Side-chain variants of a minibinder against a YdhG-like protein

The target is a YdhG-like domain-containing protein from Gammaproteobacteria. Its site is a helical surface where leucines and a phenylalanine lie among polar and acidic side chains.

Target sequence: MKPASVEDYIASKPPNAQQRLRELQSYLRATVAEAQDLLKWGKPALVDDGILFVYAAAKNHISLHPTPSVVAQLQNQLGSHEYSENTIKFPINEPIPSTLVTTIAELRVFEKNSLGIKWR

Starting minibinder, 80 residues: SMAALRRLLRQLQRLVRRFVKGKIPARETLIEVHKLRREVQQELREAQRAGSEAGIIALNVQLIMLNQLQPRVEARIRRQ

Computed backbone of the complex, before any changes:
Amino acid sequence: MKPASVEDYIASKPPNAQQRLRELQSYLRATVAEAQDLLKWGKPALVDDGILFVYAAAKNHISLHPTPSVVAQLQNQLGSHEYSENTIKFPINEPIPSTLVTTIAELRVFEKNSLGIKWR
Amino acid sequence: SMAALRRLLRQLQRLVRRFVKGKIPARETLIEVHKLRREVQQELREAQRAGSEAGIIALNVQLIMLNQLQPRVEARIRRQ
């Protein structure tokens, strides 16, 4: 059965994934008080006049999808975190880094509001 | 300091909102972009001297924001 909400999605995951997803959601939401938590393609998203972020739990990591523009601009700031075109990965067995996530979120919000860059 | 980083980010966010909404002329916006860039660069040097990785990351992102904003402001000036 597919989750009907972000809350249901999170609740469907193992306990450690639930903890990381709630940490990530909390840090992202701190930058976007008016955004809605919705599912997009079965995955948690934050939406405010378009998608800001999509995120999901995998077996060994949490994936955050801000935009390719954000990933490209920040790759020198990601440290040892794995990334690809529109994905930044966080190991599931480590706390979500609040400062890095907040920085990612601030840049994504800035590019949407200032430059009109859509998530796509 | 963390207080200075947050103050600069708020100033940048307010400048962008005013520019996007047309509440500040483009030439005045460019002056503010240059002023904020100088302040962010100074705080970045202080964060580097202090070894503050969190500060370095945050201030580099503020420079990225300014670098993305400035061409948009300049383009609007050219259209006037």
């Amino acid at each position: 059965m597919k989750p009907a909400s972000v809350e249901d999605y999170i609740a469907s995951k193992p306990p450690n994934a639930q903890q990381r997803l709630r940490e990530l959601q909390s840090y992202l939401r701190a930058t976007v008080a008016e955004a809605q938590d919705l599912l997009k393609w079965g995955k948690p998203a934050l939406v405010d006049d378009g998608i800001l972020f999509v995120y999901a739990a995998a077996k060994n990591h949490i994936s955050l999808h801000p935009t390719p523009s954000v990933v490209a601009q920040l790759q020198n700031q990601l440290g040892s975190h794995e990334y690809s075109e529109n994905t930044i990965k966080f190991p599931i067995n480590e706390p979500i880094p609040s400062t890095l996530v907040t920085t990612i979120a601030e840049l994504r919000v800035f590019e949407k509001n200032s430059l009109g860059i859509k998530w796509r | 300091s963390m207080a200075a980083l947050r103050r600069l980010l708020r100033q940048l966010q307010r400048l962008v909102r005013r520019f996007v909404k047309g509440k500040i002329p483009a030439r005045e916006t460019l002056i503010e972009v240059h002023k904020l860039r100088r302040e962010v660069q100074q705080e970045l040097r202080e964060a580097q001297r202090a070894g503050s990785e969190a500060g370095i990351i945050a201030l580099n992102v503020q420079l990225i924001m300014l670098n993305q904003l400035q061409p948009r402001v300049e383009a609007r000036i050219r259209r006037q």

Every structure and binding outcome here comes from computation rather than experiment.

In the starting model, binder helix 3 runs along the site, from target Thr99 and Thr103, past Gln77, Gln73 and Leu107, to Phe110 and Leu115. Helix 1 lies beside it, against target Glu106, Phe110 and Ser114. Each round mutates the parent sequence, meaning the best design so far, and is judged against it.

Round 1 looks at p.Val16Arg with p.Ile64Pro, and the prediction is greatly reduced binding. In the parent, binder Val16 rests on target Phe110 and Ser114, and binder Ile64 on target Gln73 and Leu107. The variant cannot be placed reliably. Proline probably disrupts helix 3, while arginine brings bulk and charge to an aromatic patch, but their effects cannot be separated.

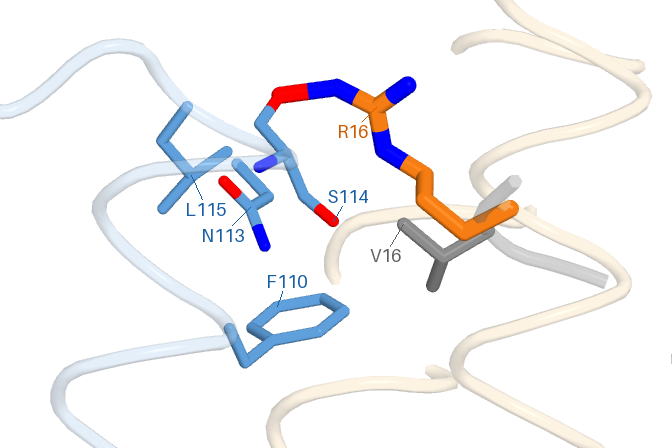
The p.Val16Arg mutation, with the old side chain gray, the new one orange, and target Phe110, Asn113, Ser114 and Leu115 blue. Each close-up shows one of several predicted models, with close polar atoms joined by dashes; the discussion ignores those that don't recur across predictions.

Round 2 checks p.Ile57His in silico, and it looks like a downgrade. Ile57, on binder helix 3, sits against target Thr103, and with histidine there the model finds no dependable binding mode. A flat, polar ring may be a poor substitute for a branched hydrocarbon.

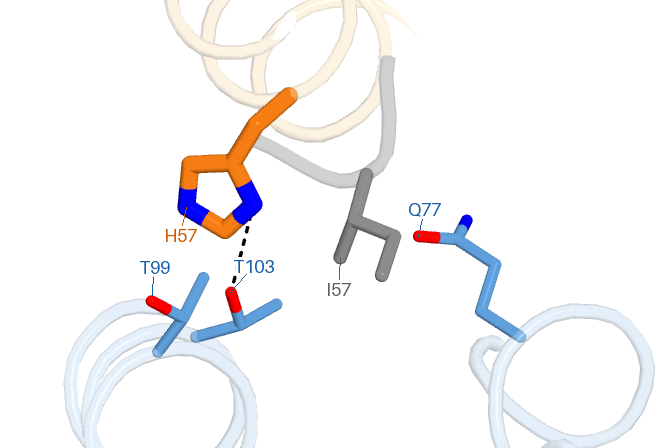
The p.Ile57His mutation beside target Gln77, Thr99 and Thr103.

Round 3 combines p.Ile57His with p.Ile64Ser, and the computed verdict is detrimental. Again the complex is uncertain. Serine is probably too small and polar to cover target Gln73 and Leu107 as binder Ile64 does, although the histidine alone already gives a loss.

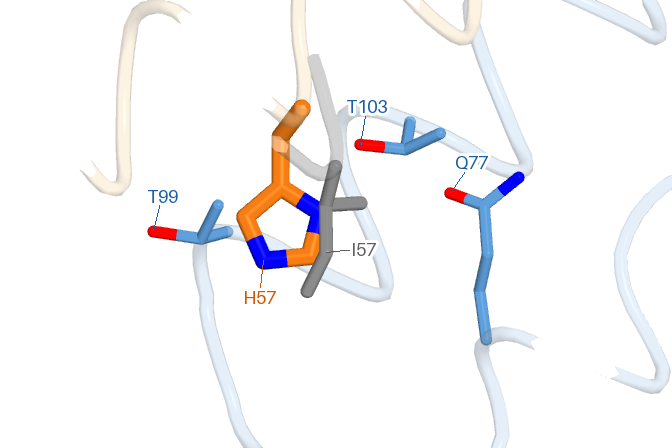
Binder p.Ile57His, shown with target Gln77, Thr99 and Thr103.

For p.Val20Thr with p.Met65Ser, in round 4, the predicted call is much weaker binding. Val20 on binder helix 1 only grazes target Ser114, whereas Met65 on helix 3 spreads over target Glu106, Leu107 and Phe110. The variant has no trustworthy placement. Losing the methionine is the likelier cause, though the pairing leaves that open.

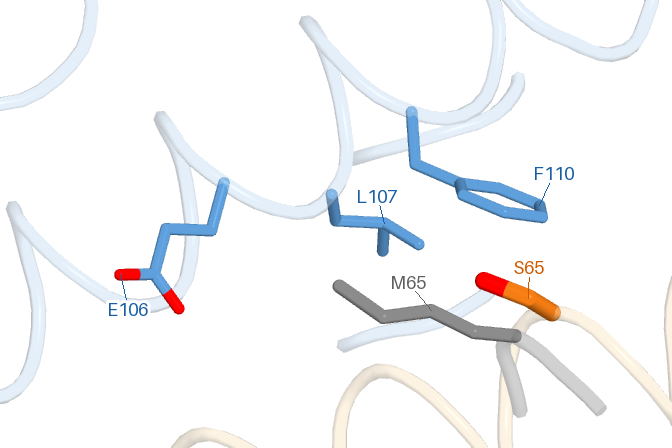
The p.Met65Ser mutation facing target Glu106, Leu107 and Phe110.

Checked in silico in round 5, p.Leu59Ala with p.Arg72Ile looks like an upgrade. Both lie on binder helix 3. Position 59 has no lasting contact with the target in either form, and position 72 leans on target Leu115 in both. Binder Val61 actually loses target Leu107, so the contacts do not explain the gain. Both mutations enter the parent sequence.

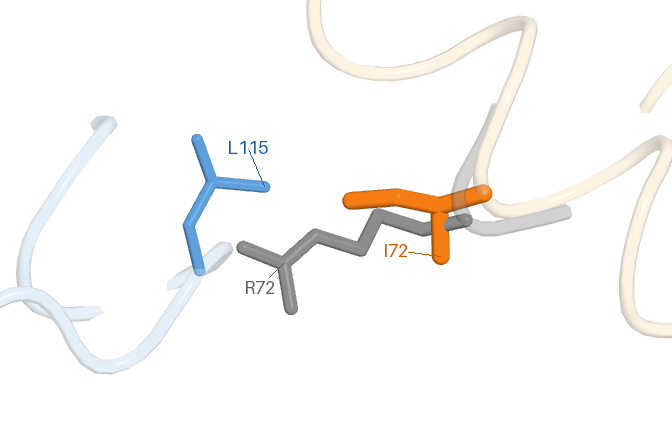
The p.Arg72Ile mutation next to target Leu115.

Round 6 puts p.Ile57His on this new parent, and the modelled verdict is strongly detrimental. Where the isoleucine lay against target Thr103, the histidine variant again yields no convincing complex, suggesting that the mismatch persists across both backgrounds.

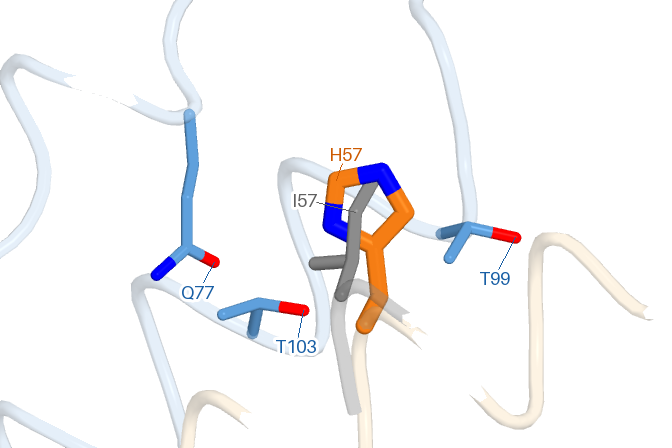
Target Gln77, Thr99 and Thr103 around binder p.Ile57His.

Round 7 looks at p.Glu28Lys with p.Glu74Met, which is predicted to do essentially nothing to binding. These positions, on binder helices 2 and 3 respectively, do not steadily engage the target before or after. That is presumably why even a charge reversal passes unnoticed. The parent sequence stays.

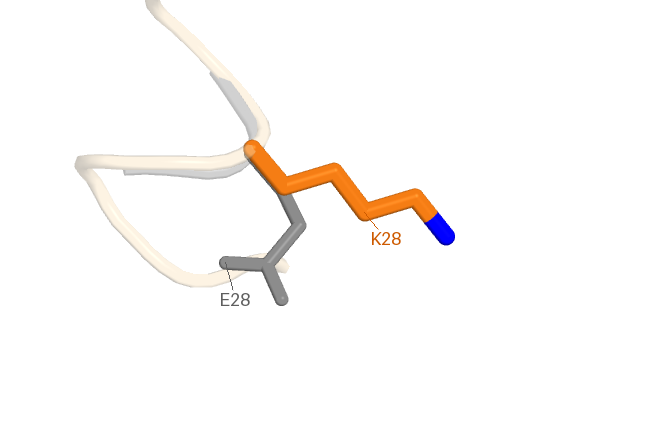
The p.Glu28Lys mutation, with no target residue near enough to draw.

In round 8, p.Asn60Glu comes out of the calculation as an upgrade. Asn60 on binder helix 3 only brushes target Gln77 in this parent, but glutamate hydrogen-bonds to it, and binder Ile57 now packs against the same glutamine. The extra methylene plausibly brings a good acceptor within reach of the target's amide. Glu60 is carried forward.

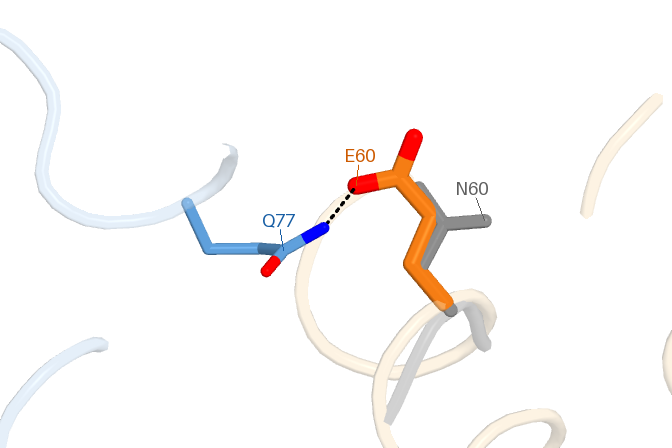
The p.Asn60Glu mutation opposite target Gln77.

Round 9 evaluates p.Ile64Leu, and the computed verdict is severely detrimental. The leucine keeps target Leu107 but lets go of Gln73. Further off, binder Leu9 loses target Glu106 and binder Ile57 loses target Gln77. Leucine matches isoleucine in size and roughly in hydrophobicity, so shape seems to be the issue: moving the branch outward may change how the whole binder seats.

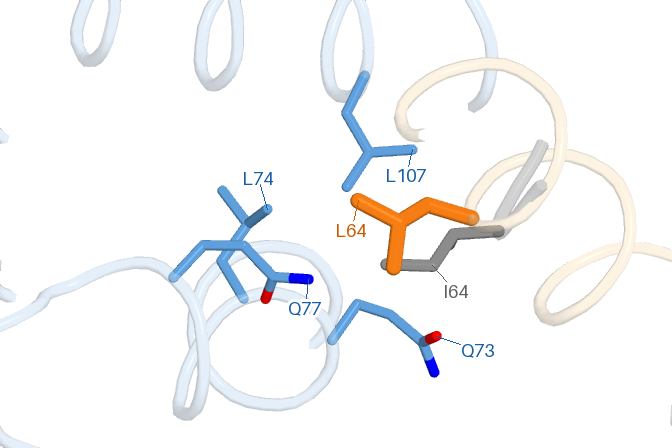
The p.Ile64Leu mutation among target Gln73, Leu74, Gln77 and Leu107.

With p.Leu12Arg and p.Ile57Leu, in round 10, the prediction is reduced binding. Arg12 on binder helix 1 still lies against target Phe110, as the leucine did. Binder Leu57 keeps target Gln77 and Thr103 and adds Thr99 and Leu100. Meanwhile target Phe110 trades its contact with binder Val16 for one with binder Gln68. Touching more residues need not mean fitting better, and either mutation could be responsible.

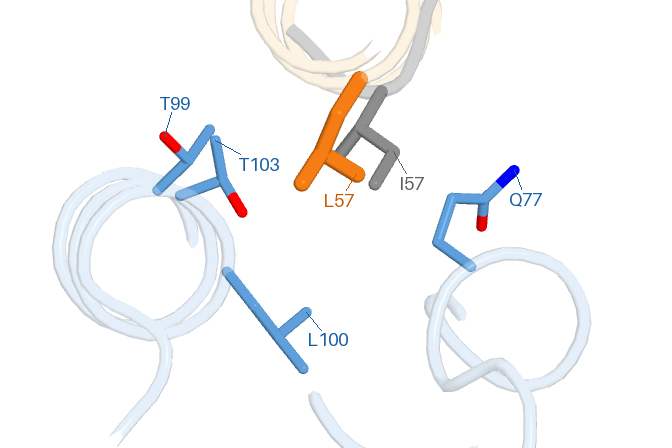
The p.Ile57Leu mutation with target Gln77, Thr99, Leu100 and Thr103.

Round 11 checks p.Gln68Met in silico, and it looks like an improvement. This residue on binder helix 3 packs against target Leu115 before and after. Methionine offers similar reach without the polar amide, which probably makes it a better neighbor for a leucine and cheaper to bury. Met68 joins the parent sequence.

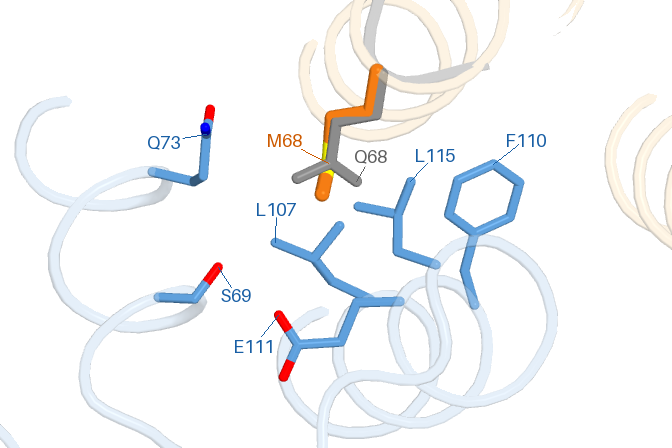
The p.Gln68Met mutation amid target Ser69, Gln73, Leu107, Phe110, Glu111 and Leu115.

For p.Val16Trp, in round 12, the modelled verdict is strongly detrimental. The tryptophan stays on target Ser114 and hydrogen-bonds to its backbone, but gives up valine's contact with target Phe110. Binder Leu69 picks up that ring, while binder Ile72 leaves target Leu115. The large indole seems to push this end of the interface out of register, at a cost the hydrogen bond cannot repay.

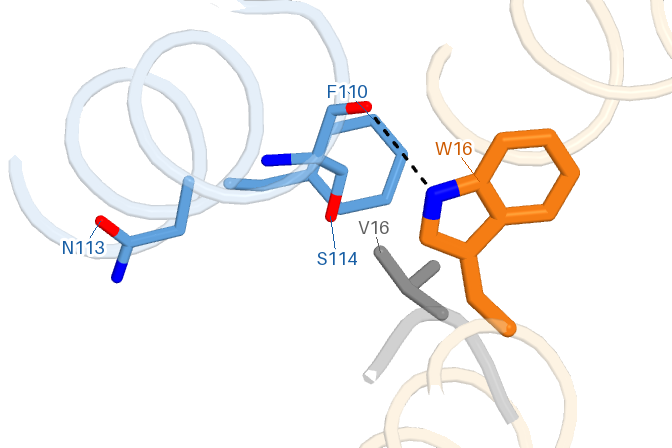
The p.Val16Trp mutation near target Phe110, Asn113 and Ser114.

Round 13 looks at p.Val20Gln with p.Met65Ile, and predicted binding falls sharply. Binder Val20 hardly reaches target Asn113, whereas glutamine hydrogen-bonds to that residue's backbone and to target Ser114. Binder Ile65 retains methionine's partners, and binder Gln13 gains a hydrogen bond to target Glu106. However, binder Leu12, Val16 and Ile64 lose target Phe110, Ser114 and Gln73, respectively. New polar contacts apparently come at the expense of established packing, though neither mutation can be singled out.

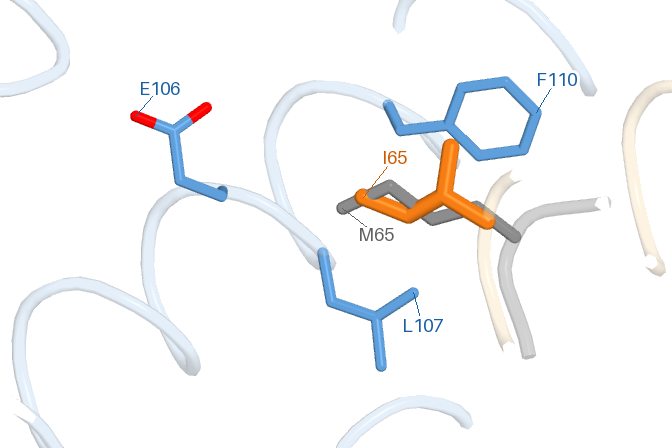
The p.Met65Ile mutation against target Glu106, Leu107 and Phe110.

Checked in silico in round 14, p.Leu9Gly looks like a downgrade. Leu9 on binder helix 1 rests on target Glu106, and glycine has no side chain to offer there. Some contacts form elsewhere, but binder Leu12, Ile57 and Ile64 lose target Phe110, Thr103 and Gln73, respectively. Glycine may also loosen the helix.

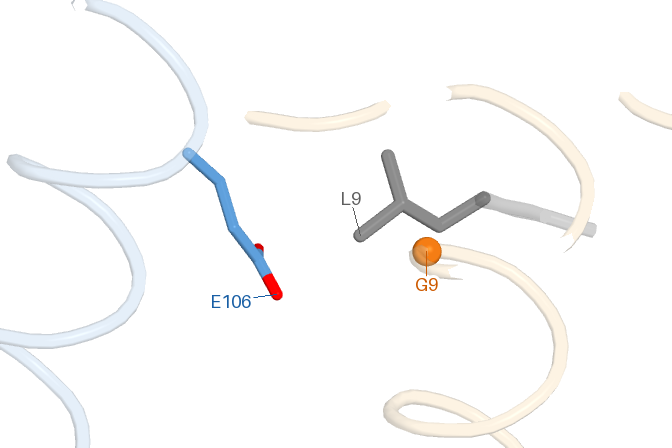
The p.Leu9Gly mutation beside target Glu106.

Round 15 pairs p.Ala54Asp with p.Ile72Arg, and the computed verdict is beneficial. Asp54, early in binder helix 3, keeps alanine's packing on target Thr99 and adds a hydrogen bond to it. Binder Glu60 also settles against target Gln77. The restored Arg72 touches target Leu115 just as isoleucine did. The new hydrogen bond is an attractive explanation, but the aspartate is not tested alone. Both mutations are kept.

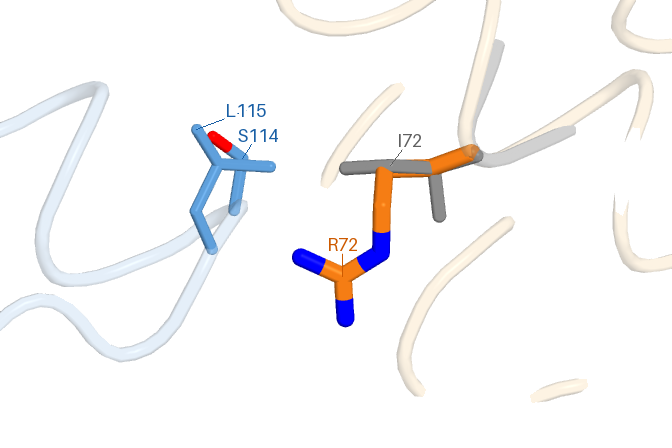
The p.Ile72Arg mutation by target Ser114 and Leu115.

Round 16 looks at p.Met65Glu with p.Arg72Met, and the predicted call is much weaker binding. Binder Glu65 holds target Phe110 but loses Glu106 and Leu107, while binder position 72 stays on target Leu115. Binder Ile57 and Met68 gain contacts, but Leu9 and Leu12 lose their packing and Asp54 its hydrogen bond. A carboxylate beside target Glu106 and a hydrophobic patch is the likely trouble, although the second mutation may contribute.

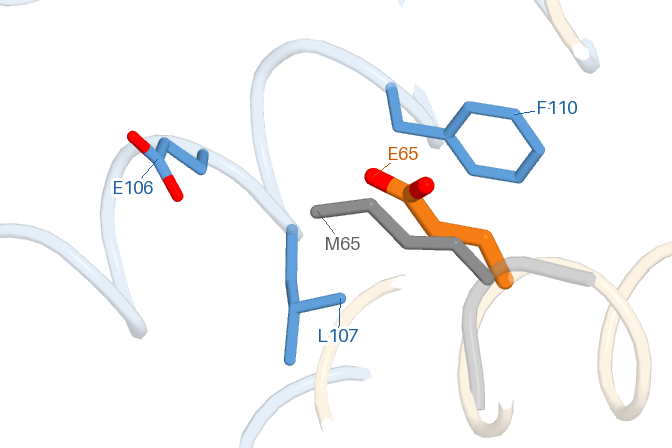
The p.Met65Glu mutation with target Glu106, Leu107 and Phe110.

The best design is the round 15 variant, which differs from the start by p.Ala54Asp, p.Leu59Ala, p.Asn60Glu and p.Gln68Met. It is predicted to bind far better than the start, with a confidently modelled interface.

Its sequence: SMAALRRLLRQLQRLVRRFVKGKIPARETLIEVHKLRREVQQELREAQRAGSEDGIIAAEVQLIMLNMLQPRVEARIRRQ

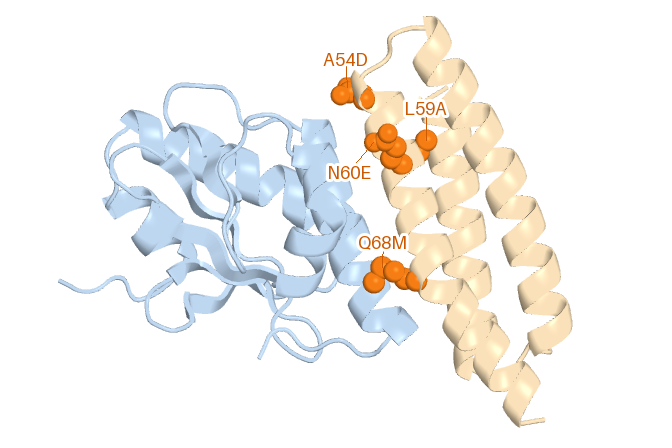
The whole final complex, with the target pale blue, the binder pale orange, and side chains that differ from the start as orange spheres.

Against this target, the predictions favor a closely fitted nonpolar center. On binder helix 3, that means Ile57 and Val61 over target Thr103, Ile64 over target Gln73 and Leu107, Met65 across target Glu106, Leu107 and Phe110, and Met68 against target Gln73 and Leu115. The case for Met65 rests on paired mutations only. Helix 1 supplies Leu9 against target Glu106, with Leu12 and a compact Val16 on target Phe110. Toward the edge, the favored design has acidic hydrogen-bond acceptors, binder Asp54 for target Thr99 and binder Glu60 for target Gln77. Binder position 72 can meet target Leu115 with either arginine or isoleucine.

The predictions disfavor histidine at binder position 57, tryptophan at 16, glycine at 9 and even the conservative leucine at 64. With less certainty, they argue against proline within helix 3, charge next to target Phe110, and hydrogen bonds gained by disturbing the central packing.